Nanobody design against a bacterial MPN domain-containing protein

The starting design was a 123-residue nanobody (VHH), modelled against a bacterial MPN domain-containing protein with all three CDR loops in contact and CDR2 supplying most of the interface. The target sequence may be only one domain of the full protein. All structures and outcomes here were computed rather than measured, with each effect on binding inferred from a predicted complex and how its interface scored. Residues are numbered sequentially along each chain, not by an antibody scheme.

Target sequence: MQVQEQEPFKLEVVSVRLVKDAPLFSDHKITSPQDAVKVVGDFLCEMDREVVCVINLKSDGTPINCNIVSIGAINQTIAEPRELFKSSILSNAAGMIMVHNHPSGELVPSRQDVLMTHRILELTELMGIRLADHVIVGGDNSQYFSFSEKKLLQYPSFSFTADYNELDFGKTAMVAEKGKAR

Starting nanobody: QVQLVETGGGLVQPGGSLRLSCTASGFSFERYAMNWVRQAPGKGLEWLSRILQIPRYKKYADSVKGRFTISRDNAKNTLYLQMNSLQPDDTAVYFCARSPRGSGPDSLNFDSWGQGTQVTVSS

In CDR2, L52, Q53, I54 and Y57 gathered around the target's helical residue F43, with I54 and Y57 extending over a hydrophobic patch that also included L24, M47 and I68. Around this core, basic nanobody residues formed salt bridges with acidic target residues: R31 with D27, R50 with E46, R56 with D21 and R101 with D42. Each mutant was made from the best design so far, called the parent, and compared with it.

The first substitution, S103->K in CDR3, replaced a serine that only grazed target E46. The mutant scored above the starting design and became the parent. The lysine made just slight contact with target D42 and D140, but neighbouring G104 gained a backbone-to-backbone hydrogen bond with D140, while R101 lost its salt bridge to D42. The gain may have come from the new seating of the loop and from extra positive charge near an acidic surface.

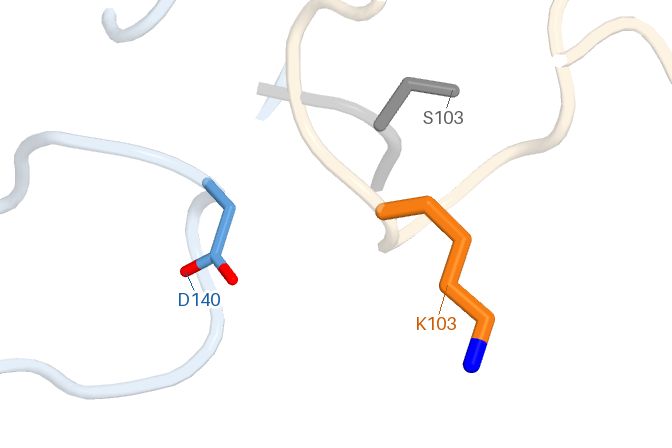
S103->K near target D140, with the old binder laid onto the new pose, the old side chain in gray, the new one in orange and the target residue in blue. Throughout, dashed lines are the polar contacts of just the one model drawn; the text counts only contacts that most of the models share.

Next door, G104->R put a long basic side chain on the glycine whose backbone bonded to target D140. It scored about level with the parent and was not kept. The backbone bond survived, but the arginine added no contact of its own. Nanobody R50 gained packing against target E46, whereas P105 came away from C45 and E46, and I54 from I68. These shifts apparently had little net effect.

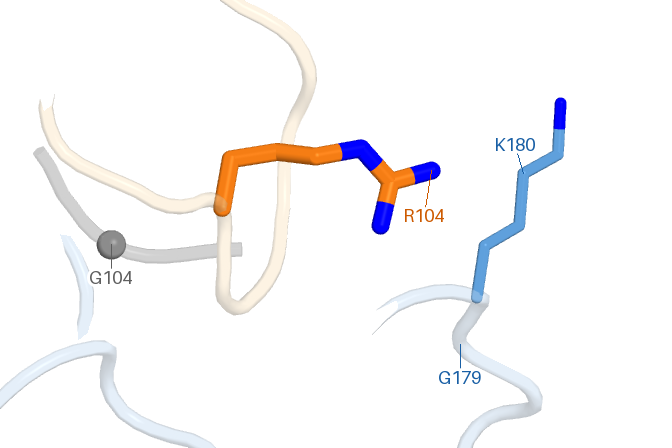
G104->R with target G179 and K180, the old binder laid onto the new pose.

In CDR2, R56->N exchanged the arginine paired with target D21 for a shorter, neutral residue. This mutant fell far below the parent. The asparagine made no consistent contact with the target, and nothing replaced the salt bridge. Engaging the D21 loop probably depends on the arginine's charge, its reach or both.

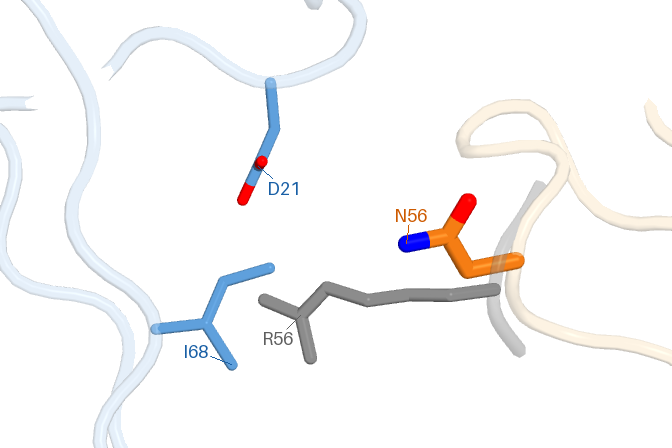
R56->N with target D21 and I68.

I54->M changed a branched CDR2 side chain that rested against target L24, F43 and I68. The result scored below the parent. Methionine kept those contacts and also reached A22, which nanobody P55 ceased to touch. The contacts alone do not explain the drop, although a flexible methionine may fill this hydrophobic site less snugly than isoleucine.

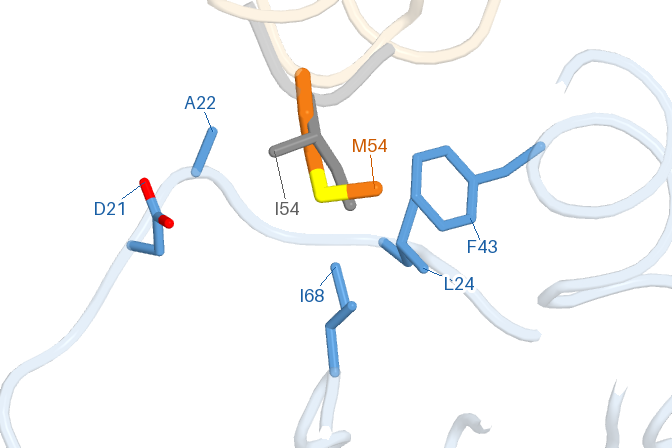
I54->M with target D21, A22, L24, F43 and I68.

G104->F placed an aromatic ring at the CDR3 glycine that was hydrogen bonded to the backbone of target D140. It scored below the parent. The phenylalanine lay against target E46 and D140, but the backbone bond was gone, as was the contact between nanobody P105 and target C45. A nonpolar ring between acidic residues was probably a poor exchange for them.

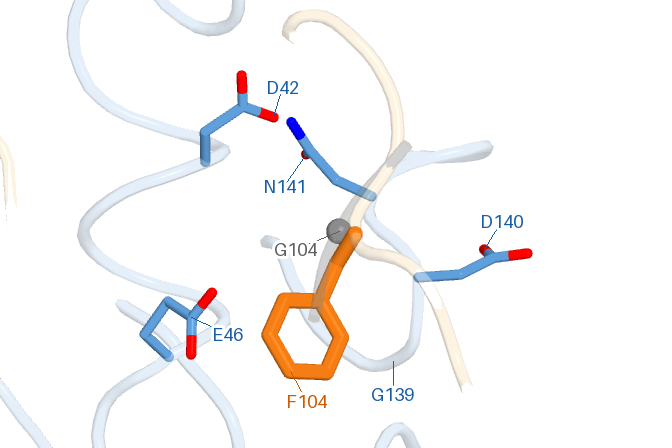
G104->F with target D42, E46, G139, D140 and N141.

With R50->Y, a tyrosine took the place of the CDR2 arginine that formed a salt bridge with target E46. The mutant scored far below the parent. Its placement on the target could not be predicted reliably, so no new contacts can be described. The result suggests that the charge pair with E46 helps to anchor the interface, though a poor fit of the ring could also have contributed.

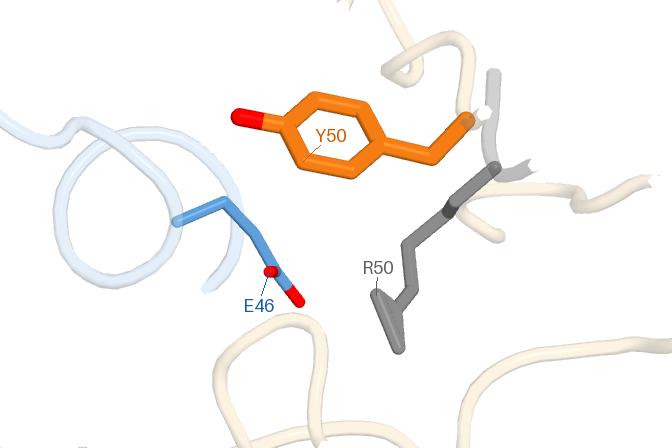
R50->Y with target E46.

A33->K lengthened a CDR1 residue that had no stable contact with the target. This mutant scored far above the parent and replaced it, so both K33 and K103 were carried forward. The lysine lay along target D42 and E46, forming a salt bridge with E46 and a hydrogen bond to the backbone of D42. Nearby, nanobody Q53 gained a hydrogen bond to D42 and packing against L24, and I54 took over the A22 contact from P55. Target D42 and E46 lie about one helical turn apart, and a long cationic side chain seems well suited to reaching this acidic face where alanine could not.

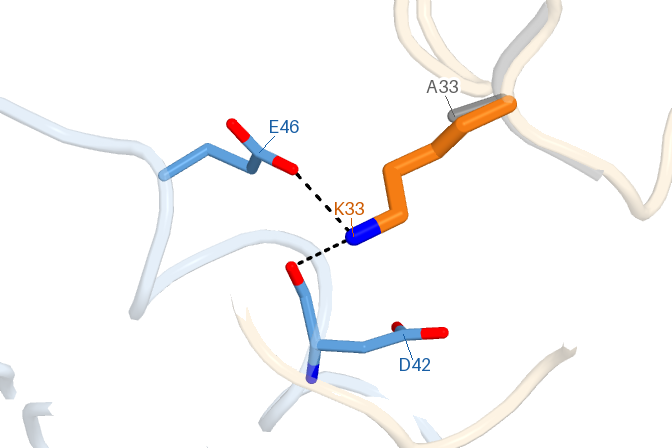
A33->K with target D42 and E46.

G104->R was then made in the new parent, where the glycine still bonded to the backbone of target D140. This time it scored below the parent. The arginine preserved that bond and pressed against target C45, E46 and D140, while nanobody P105 lost C45 and E46 and K59 gained packing on E46. P105 had lost the same contacts in the earlier arginine mutant at no evident cost, so that loss is an incomplete explanation. The added bulk against E46, now also engaged by K33, may have mattered more.

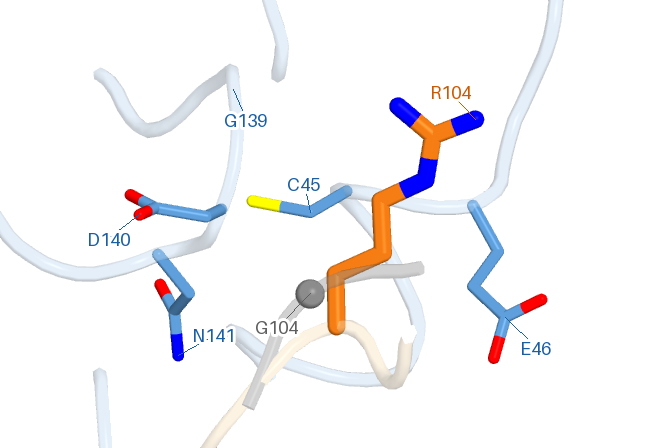
G104->R with target C45, E46, G139, D140 and N141.

G104->H gave the same glycine, with its backbone link to target D140, a polar ring. The mutant came in below the parent. Histidine retained the link, touched target C45, E46 and D140, and added a hydrogen bond to E46, but nanobody P105 again lost C45 and E46. Every mutant whose residue 104 packed against E46 had scored lower, which suggests that a side chain there competes for space that is already well used.

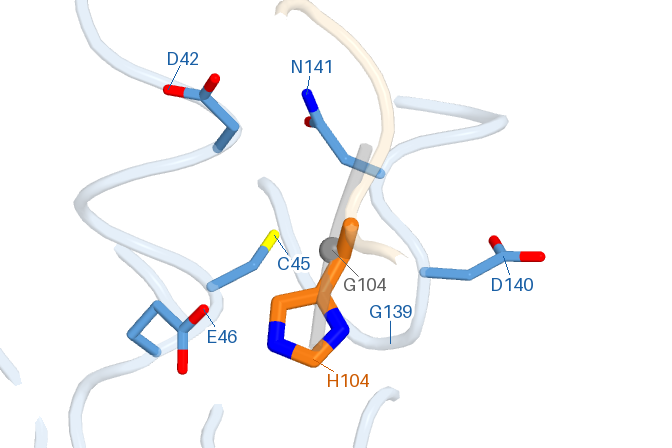
G104->H with target D42, C45, E46, G139, D140 and N141.

Back in CDR1, K33->R altered the lysine that lay along target D42 and E46, bonding to the backbone of the former and pairing with the charge of the latter. The score was essentially unchanged, and the lysine stayed. Arginine packed against the same residues and formed salt bridges with both, but lacked the backbone hydrogen bond. The position appears to need a long, positive side chain, with some freedom in how it bonds.

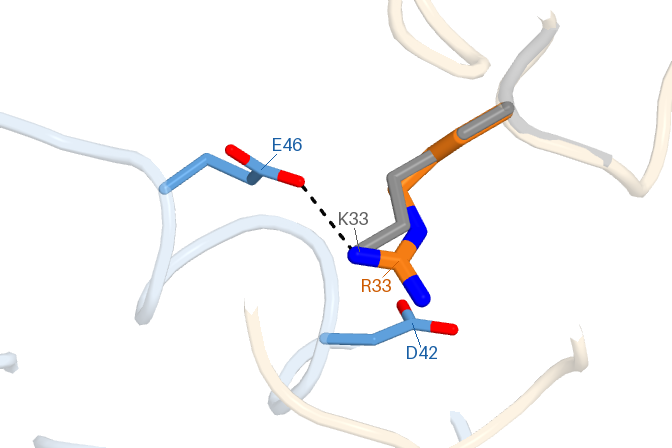
K33->R with target D42 and E46.

I54->A shortened the CDR2 isoleucine, which in this parent contacted target A22, L24 and F43. It scored below the parent. Alanine reached only F43, and nanobody Y57 lost its contact with target I68, although K59 gained packing on E46. The small side chain most likely left the hydrophobic patch underfilled.

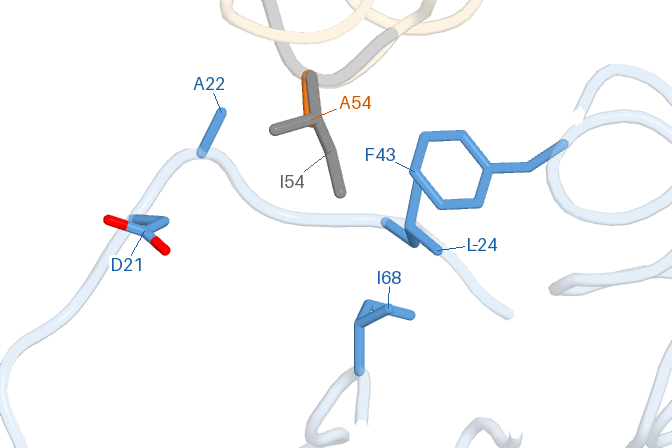
I54->A with target D21, A22, L24, F43 and I68.

I54->Y instead enlarged the residue that sat against target A22, L24 and F43. This mutant landed far below the parent. Tyrosine hydrogen bonded to target D21 and touched D21, A22, F43 and I68, but not L24. Nanobody Q53 also lost L24, and K33 lost its bond to the D42 backbone. The ring was probably too large to fit without disturbing its neighbours. Together with methionine and alanine, it pointed to a site that prefers the size and shape of isoleucine.

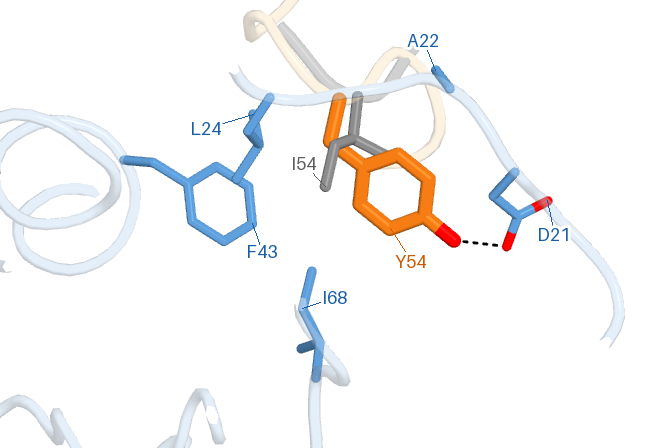
I54->Y with target D21, A22, L24, F43 and I68.

In CDR3, G102->F added a ring to a glycine whose backbone hydrogen bonded to target D42 and N141. The mutant scored on a par with the parent, which was retained. The backbone bonds persisted and the ring rested on target K38, while nanobody R101 gained a salt bridge with D27 and K59 packed against E46. The position evidently had room for bulk, but the contacts do not show why these additions brought no gain.

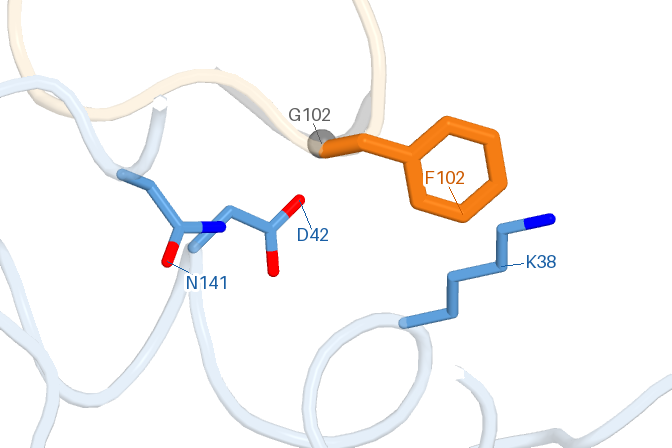
G102->F with target K38, D42 and N141.

L52->N put a polar residue of similar size in place of the CDR2 leucine that lay against target F43 and E46. The score dropped far below the parent's. Asparagine made only glancing contact with either residue. Nanobody Q53 lost target L24, and K59 lost a salt bridge to E46 while gaining packing against it. The leucine probably provides nonpolar cover for F43 that an amide, which is costly to remove from water, cannot supply.

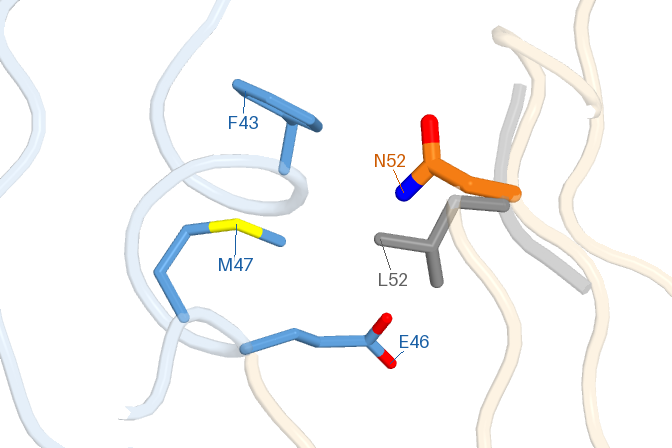
L52->N with target F43, E46 and M47.

Q53->R introduced a positive charge at the CDR2 glutamine that touched target L24 and hydrogen bonded to D42. It scored far below the parent. Arginine kept the L24 contact, formed a salt bridge with D42 and bonded to the backbone of target V39. However, nanobody K33 lost both its packing and its hydrogen bond with D42, and I54 lost A22. The arginine seems to have competed with K33 for D42, so its new salt bridge came at the expense of a better arrangement.

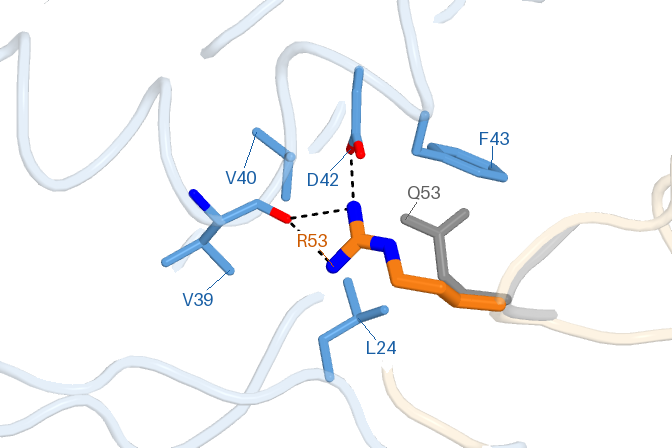
Q53->R with target L24, V39, V40, D42 and F43.

The best design overall carried A33->K and S103->K. It scored far above the starting nanobody, and its interface was predicted with confidence.

Final nanobody: QVQLVETGGGLVQPGGSLRLSCTASGFSFERYKMNWVRQAPGKGLEWLSRILQIPRYKKYADSVKGRFTISRDNAKNTLYLQMNSLQPDDTAVYFCARSPRGKGPDSLNFDSWGQGTQVTVSS

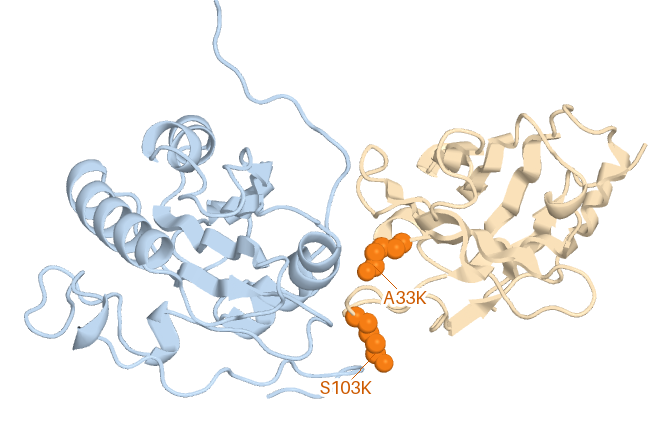
The whole final complex, with the target in pale blue, the nanobody in pale orange and the side chains from A33->K and S103->K as orange spheres.

Against this target, the predictions favor a closely fitted hydrophobic core bordered by positive charge. The core is in the nanobody's CDR2, with leucine at 52 against target F43, isoleucine at 54 against A22, L24 and F43, and glutamine at 53 linking L24 and D42. The favored charges are arginine at 50 for target E46, arginine at 56 for D21, and lysine or arginine at 33 for the helical face bearing D42 and E46. Nanobody Y57 covers target F43, M47 and I68, E30 and R31 meet the loop bearing F25 and D27, and K59 pairs with E46, but these positions were not varied and their importance is inferred from contacts alone. In CDR3, the predictions favor lysine at 103 and glycine at 104, with the backbone at 102 and 104 bonded to target D42, N141 and D140, and P105 resting on C45 and E46.

The predictions argue against removing the charge at 50 or 56, making 52 polar, putting arginine at 53, or making 54 smaller, larger or more flexible. Added bulk brought nothing at 102 and was neutral at best at 104. New contacts often failed to help when they displaced those of a neighbour, and the largest predicted gain in binding came from extending an unused position to reach acidic target residues beside the core.